The starting design was a nanobody set against a largely helical face of the ribosome assembly RNA-binding protein YhbY. Whether a substitution strengthened, weakened or maintained binding was decided by calculation, and the structures too were computed, not measured.

Target: MSSLSPKEKRRLADSVQQEAPHVHVGKRGLCSEVLDEIDRQLEAREVIKVRILKSALQVENCDRKTLAKKLAEAVGAEILDIRGLTAVLYRKRRLYKR

Starting nanobody: QVQLVESGGGLVQAGGSLRLSCAASGSSSPIYSLGWYRQAPGKQRELVAAIYYRDRIEYADSVKGRFTLSRDNAKNTVYLQMNSLKPEDTAVYYCNVLDNNNYWGQGTQVTVSS

A model of the two together, with the target as the first chain:
């Protein structure tokens, strides 16, 4: 459940605008290896840039917005922005025990 | 297409417990996430609990500490254990995939008497 305002979403998306993609999704598509990597990167960074290659769209037989939604939903992340074949995902870290 | 069937509802006194089940069938694709929703009369349907990839679980604030969500992948079933029930928990409970809000089953009625 998201508590981010539109202003907060834009600020977070802008924070990674200049970074190289943290995860690439290619011909293996929506699979456990990709979801594990997305999960790891979200825990490390909270805001990540995901590059969706054309081969991923072909394998999943869907458009970029649909695939971005499926990826985010699977891991409980929120989409902050979609530009071209890049999606910015956000998930607040689960606090670790002290 | 995936078929999700809710069960386990009933009438219970306040303070009591119920366990709801959400059984999935007919899917050839993995289901990575599921949610339990509830709708009381005259109210909007609300997400109560969700389970995501690798059993990452989130709860609505109103049920944290009282409800526990779990999954049995061998049975393709998700359970919602509801403890310390209150009259305010009275609703029809539905399970659904988190990205498909166009189709809802019949749900299972939970009624908590004072």
């Amino acid at each position: 459940m998201s508590s981010l305002s539109p202003k907060e979403k834009r600020r977070l998306a802008d924070s990674v605008q200049q970074e190289a993609p943290h995860v690439h999704v290619g011909k293996r598509g929506l699979c456990s290896e990709v979801l594990d990597e997305i999960d790891r990167q979200l825990e490390a960074r909270e805001v990540i840039k995901v590059r969706i290659l054309k081969s991923a769209l072909q394998v999943e037989n869907c458009d970029r917005k649909t695939l971005a939604k499926k990826l985010a939903e699977a891991v409980g992340a929120e989409i902050l922005d979609i530009r071209g074949l890049t999606a910015v995902l956000y998930r607040k870290r689960r606090l670790y025990k002290r | 297409q995936v078929q999700l069937v809710e069960s386990g509802g009933g009438l219970v006194q306040a303070g009591g417990s119920l366990r709801l089940s959400c059984a999935a069938s007919g899917s050839s694709s993995p289901i990575y996430s599921l949610g339990w929703y509830r709708q009381a009369p005259g109210k909007q349907r609300e997400l109560v609990a969700a389970i995501y990839y690798r059993d990452r679980i989130e709860y609505a604030d109103s049920v944290k500490g009282r409800f526990t969500l779990s999954r049995d992948n061998a049975k393709n079933t998700v359970y919602l254990q509801m403890n310390s029930l209150k009259p305010e928990d009275t609703a029809v409970y539905y399970c659904n995939v988190l990205d498909n809000n166009n189709y809802w089953g019949q749900g299972t009625q939970v009624t908590v008497s004072s």

Numbering is sequential along each chain. CDR2 made most of the contacts. Binder Y52 lay against target A74, V75 and G76, Y53 and R54 engaged target D36, and R56 and I57 reached toward target R91 and R94. In CDR1, Y32 covered target L30, L35 and A74, while CDR3 met target E73. Below, substituted residues are the binder's and their contact partners the target's.

## Candidate 1

R56E/I57E made two CDR2 positions acidic. R56 had rested against R91, close to the like charge of R94, and the I57 backbone had hydrogen-bonded to R94. Computed binding fell sharply, and no reliable complex emerged. Matching the target's positive charge was evidently not enough.

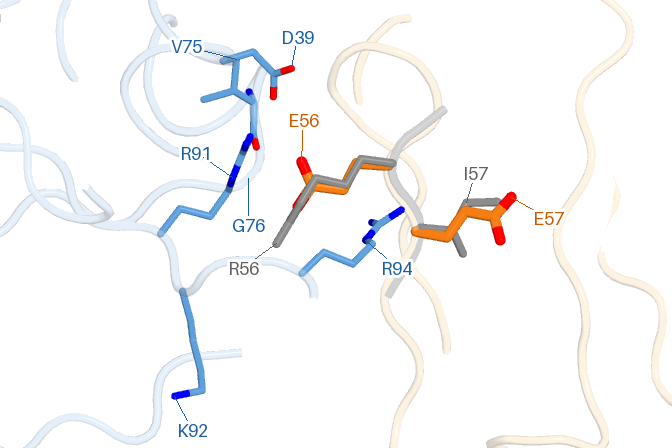
R56E/I57E overlaid on the parent's pose near target R91 and R94, with old side chains gray, new ones orange and target residues blue. Throughout, dashed lines are the polar contacts of just the one model drawn; the text goes by what most predictions agree on, which may be fewer bonds.

## Candidate 2

S33T/R56G/L98P touched all three CDRs. S33 had grazed E73 and A74, R56 had leaned on R91, and the L98 backbone had bonded to E73. The calculation strongly disfavored the candidate and could not place it with confidence. Glycine removes a side chain and proline restricts the backbone, so either may have contributed.

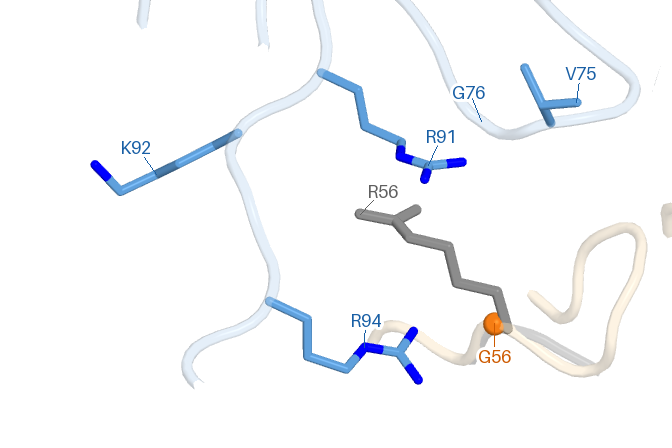
R56G overlaid on the parent's pose near target R91 and R94.

## Candidate 3

Y53V/L98F altered the leucine beside E73 and a tyrosine that lay across S32, L35 and D36, hydrogen-bonding to S32, D36 and A74. A much weaker binder was expected, with no dependable pose. Valine lacks tyrosine's reach and hydroxyl, a plausible cause, though F98 may share the blame.

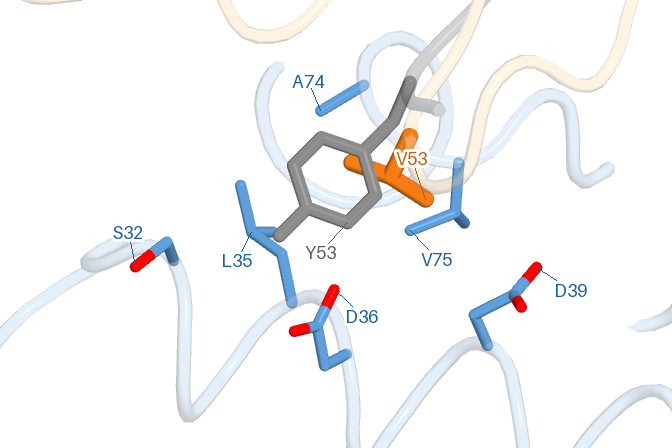
Y53V beside target S32, L35 and D36.

## Candidate 4

Y52F/E58N removed a hydroxyl from the ring on A74, V75 and G76, and neutralized a glutamate that brushed M1. Computed binding went up, and this became the parent. F52 kept the same contacts, N58 had no stable partner, and binder R56 gained a hydrogen bond to the K92 backbone. Phenylalanine may suit the nonpolar patch better, but the two effects were not separated.

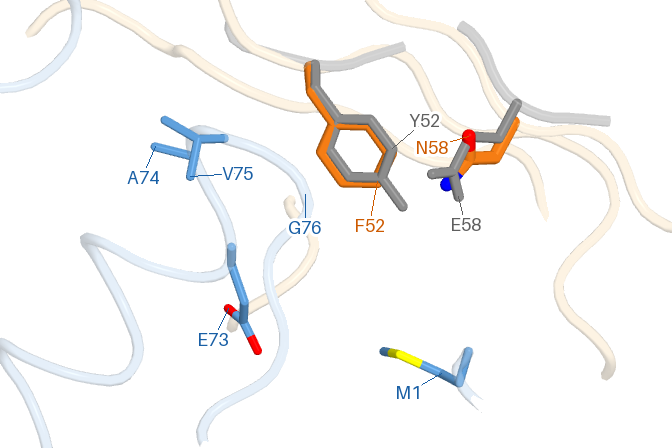
Y52F/E58N with target M1, A74, V75 and G76.

## Candidate 5

I57A/N100G trimmed I57, by now only skimming R94, and CDR3's N100, which had no lasting contact. The calculation favored the pair, and both were carried forward. The A57 backbone hydrogen-bonded to R94, while G100 remained unengaged. Glycine may have relaxed the loop, but the contacts explain little of the gain.

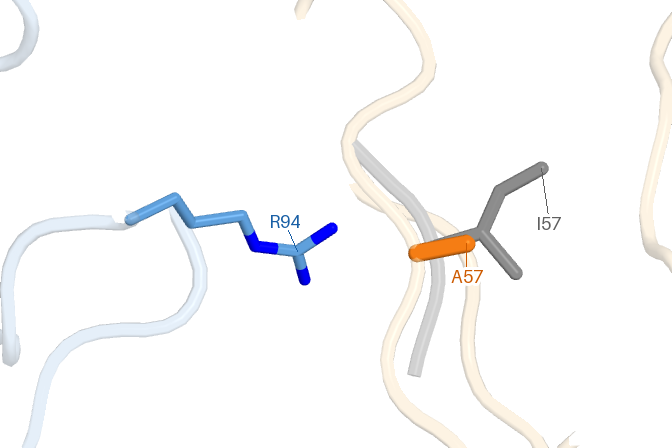
I57A beside target R94.

## Candidate 6

L34M/A57I/D99L changed a CDR1 residue without a regular partner, restored isoleucine opposite R94, and replaced an aspartate whose backbone bonded to E73. The result was expected to be a stronger binder and became the parent. M34 stayed out of contact, I57 kept the R94 bond, and L99 lightly met K70 and E73, while binder G100 took up a backbone bond to E73. Removing an acid beside that glutamate probably helped.

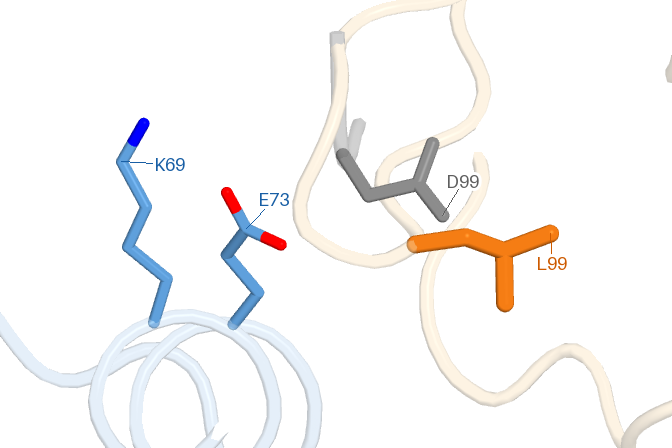
D99L near target K69 and E73.

## Candidate 7

F52R/R56D/L98N replaced the ring on A74–G76, the leucine against E73, and R56, which now formed a salt bridge with E43 as well as contacting R91, K92 and R94. Computed binding dropped steeply. The pose shifted, with R52 pairing with E73, D56 with R94, and N98 still against E73. The new salt bridges apparently could not repay the loss of the original fit.

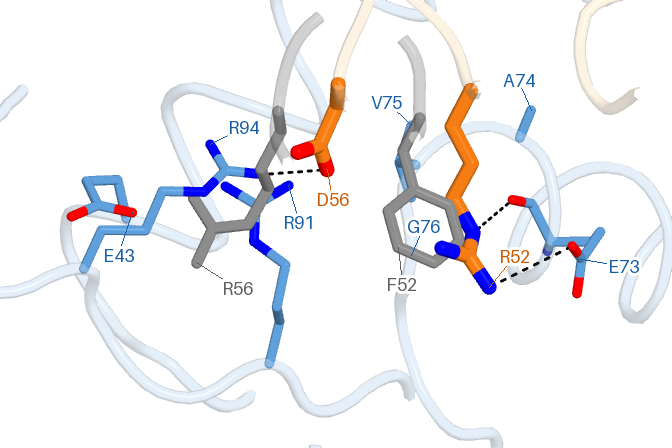
F52R/R56D among target E43, E73, A74 and R94.

## Candidate 8

S33T/F52T/Y53R altered a serine bonded to the E73 backbone and both CDR2 rings, which together spanned S32, L35, D36 and A74–G76. This candidate was heavily disfavored, and its placement was uncertain. Losing both rings probably left too little surface against the target's nonpolar groups.

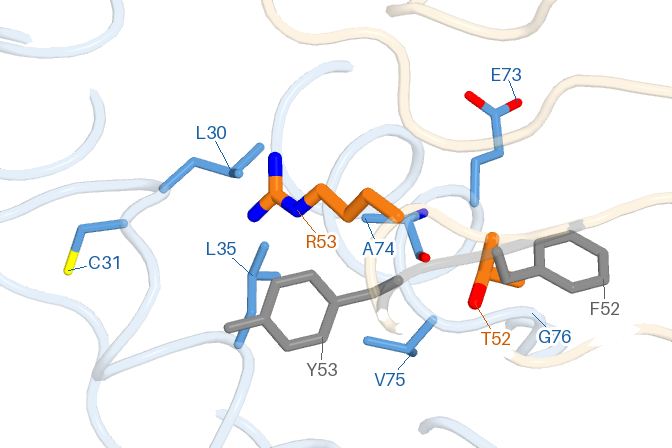
F52T/Y53R overlaid on the parent's pose near target L35, A74 and V75.

## Candidate 9

Y32F/L98E changed the tyrosine on L30, L35 and A74 and the leucine on E73. Computed binding went down. F32 preserved the ring's contacts, but E98 put a negative charge beside E73, and binder N58 lost a hydrogen bond it made to R94 in the parent. Repulsion was the likeliest cause.

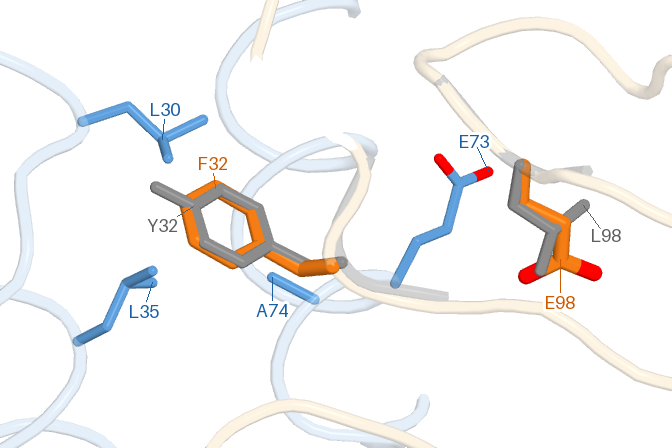
Y32F/L98E with target L30, L35, E73 and A74.

## Candidate 10

Y53I/G100N replaced the tyrosine bonded to S32 and D36 and the glycine bonded to E73. The expectation was a far weaker binder. I53 retained L35, V75 and the backbone bond to A74, but not S32 or D36. N100 lost E73, and binder I57 and N58 released R94. An aliphatic side chain seemed to do only the nonpolar part of tyrosine's job.

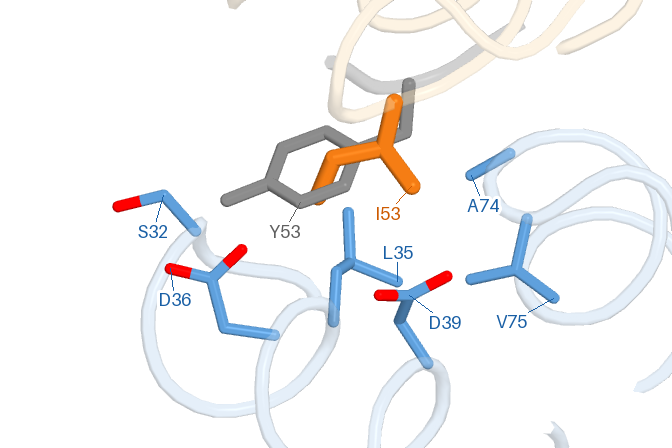
Y53I beside target L35, D36 and V75.

## Candidate 11

S29G/N101G put glycine at CDR1 and CDR3 positions that had no persistent contacts. Computed binding was essentially unchanged, and the parent was kept. G29 remained free, and G101 added a backbone bond to E73. Both side chains appeared dispensable, and the extra bond brought no clear benefit.

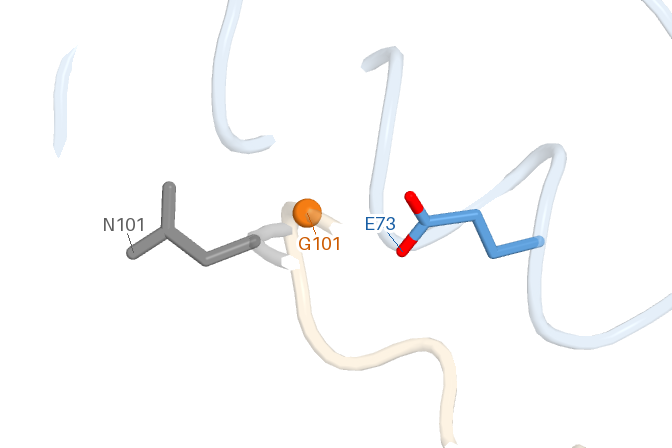
N101G beside target E73.

## Candidate 12

F52Q/R56E/I57Y altered the ring on A74–G76, the arginine paired with E43, and the isoleucine bonded to R94. The calculation went strongly against it and found no convincing arrangement. Glutamine offers less nonpolar surface, and E56 could have been repelled by E43.

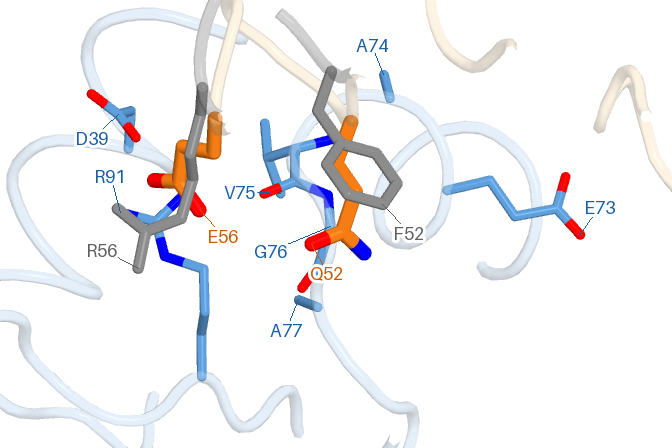
F52Q/R56E overlaid on the parent's pose near target A74, V75 and R91.

## Candidate 13

Y53I/R54Q changed both residues that held D36, one by a hydrogen bond and the other by a salt bridge. Computed binding plunged, leaving no trustworthy pose. Y53I had retained a pose alongside R54 in candidate 10, which suggests that the arginine helped to anchor the loop.

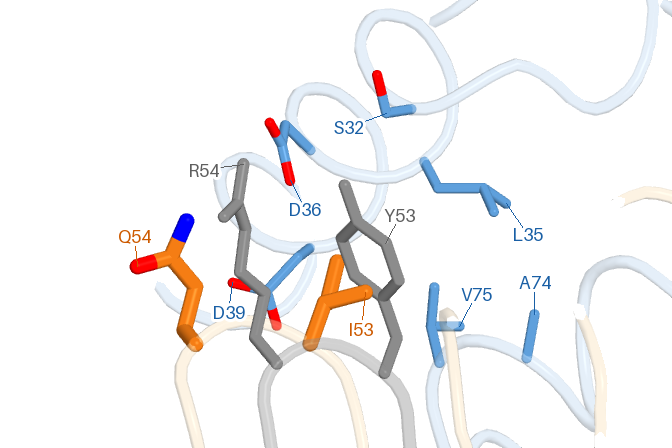
Y53I/R54Q near target L35, D36 and D39.

## Candidate 14

L99P/G100D replaced the leucine grazing K70 and E73 and the glycine bonded to E73. A weaker binder was predicted. P99 settled against K69 and E73, but D100 found no partner, and binder L98 and N58 lost E73 and R94, respectively. Stiffening the loop and adding acid may both have hindered its approach.

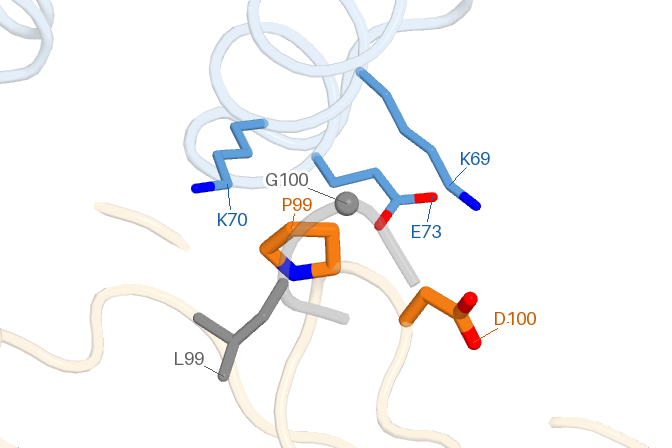
L99P/G100D near target K69, K70 and E73.

## Candidate 15

Y32E/R56K exchanged the ring on L30, L35 and A74 for an acid, and the arginine between E43 and R91 for lysine. The pair was strongly disfavored, with no well-defined complex. Glutamate is poorly suited to a leucine patch, so the loss cannot be assigned to lysine alone.

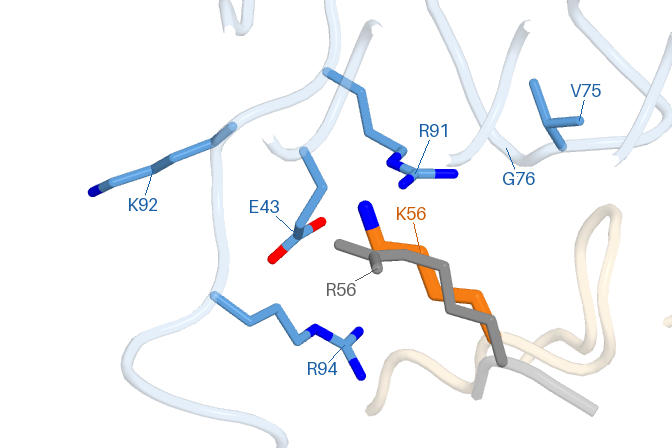
R56K overlaid on the parent's pose near target E43, R91 and R94.

## Candidate 16

I57A/N58E changed two residues hydrogen-bonded to R94, with N58 also touching M1. Computed binding declined. E58 kept M1, but neither position held R94, and binder R56 lost E43, K92 and R94 while gaining a bond to the V75 backbone. Since A57 had been accommodated in candidate 5, suspicion fell mainly on E58.

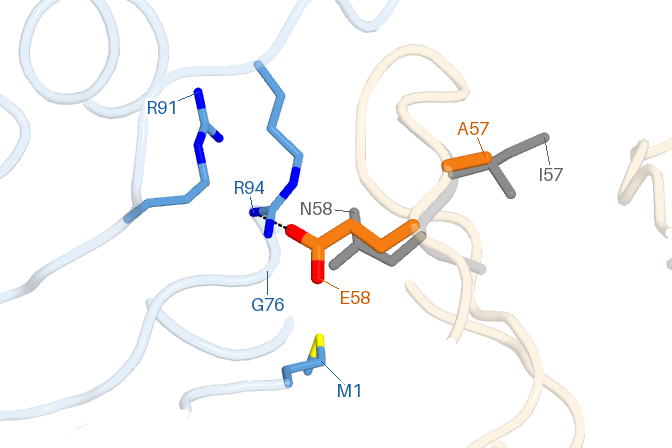
I57A/N58E with target M1, R91 and R94.

## Candidate 17

F52R/R56A removed the ring on A74–G76 and the arginine linking E43 to the R91–R94 loop. It was expected to bind far more weakly, and no credible pose was found. Arginine at 52 was probably a poor match for the nonpolar patch, and alanine could not span the old contacts at 56.

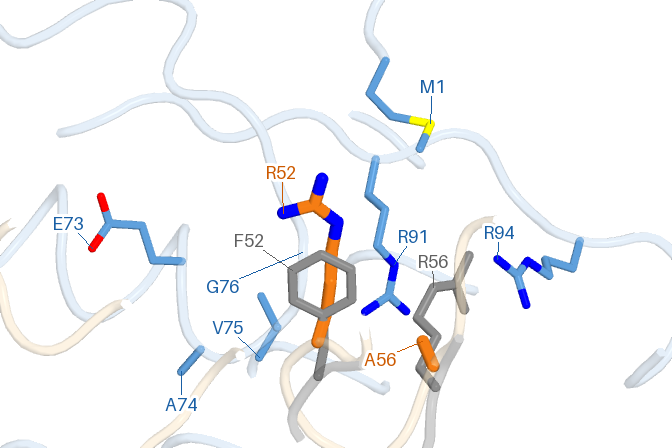
F52R/R56A overlaid on the parent's pose near target A74, V75 and R91.

## Candidate 18

F52V/I57L/L98M made hydrophobic exchanges opposite A74–G76, R94 and E73, respectively. Computed binding went down markedly. V52 kept V75 and G76 but lost A74, L57 let go of R94, and M98 moved to K70 and A74. Binder Y32 also lost A74, suggesting that shape mattered as well as hydrophobicity.

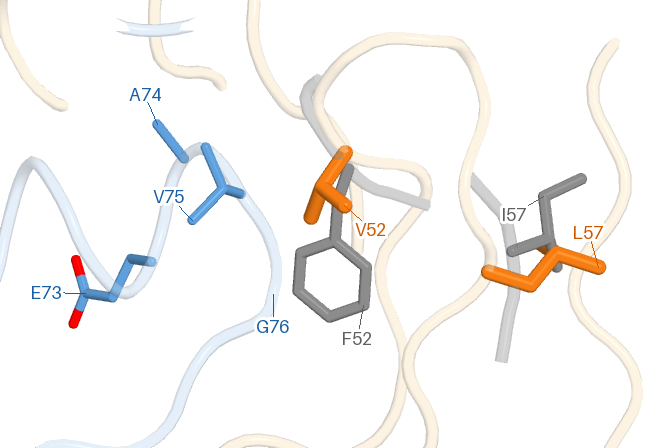
F52V/I57L near target A74, V75 and G76.

## Candidate 19

F52Y/Y53V returned a hydroxyl to the ring on A74–G76 and shortened the residue bonded to S32, D36 and A74. The calculation disfavored this by a wide margin. The pose shifted, Y52 added E73 to its contacts, and V53 lay against L35, D39 and V75 without the old hydrogen bonds. Binder R54 switched from D36 to D39. Because Y52 had served in the starting design, V53 was the likelier cause.

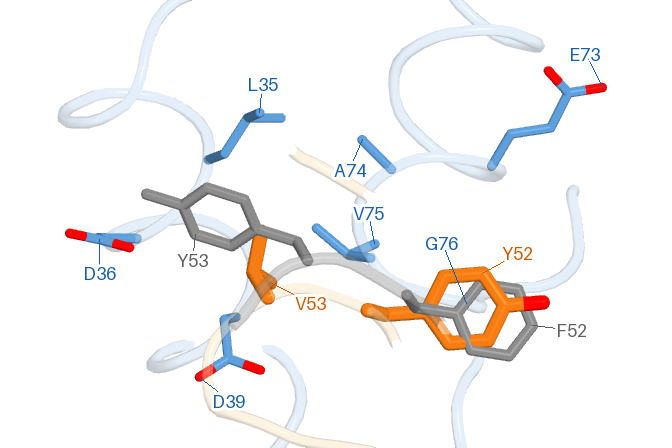
F52Y/Y53V with target L35, D36, D39 and V75.

## What the target wants

Candidate 6 was the best design overall, differing from the start by L34M/Y52F/E58N/D99L/N100G. Its interface was confidently modelled and its computed binding much stronger.

Final nanobody: QVQLVESGGGLVQAGGSLRLSCAASGSSSPIYSMGWYRQAPGKQRELVAAIFYRDRINYADSVKGRFTLSRDNAKNTVYLQMNSLKPEDTAVYYCNVLLGNNYWGQGTQVTVSS

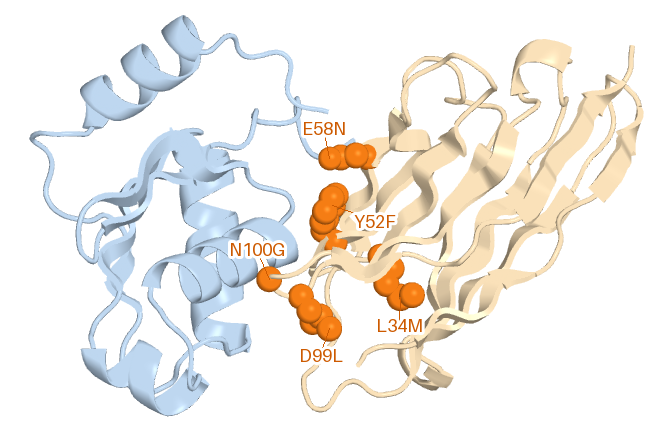
The whole final complex, with the target pale blue, the binder pale orange and side chains that differ from the start as orange spheres.

Substitutions always came in groups, so the preferences at single positions are inferred. The predictions favor an aromatic core in the binder: a ring at 32 over target L30 and L35, phenylalanine at 52 on target A74–G76, and tyrosine at 53, which combines packing with hydrogen bonds to target S32 and D36. Around it they favor R54 for target D36, R56 for target E43 and the K92 backbone, and a neutral asparagine at 58 near target R94. Position 57 contributes mainly through its backbone. Opposite target E73, they favor serine at 33, leucines at 98 and 99, and glycine at 100.

The calculations argue against small or charged replacements for the rings, and against acids in CDR3 near target E73. They also discourage exchanging binder R56 merely because it lies among positive charges, since every candidate that did so was predicted to bind far more weakly.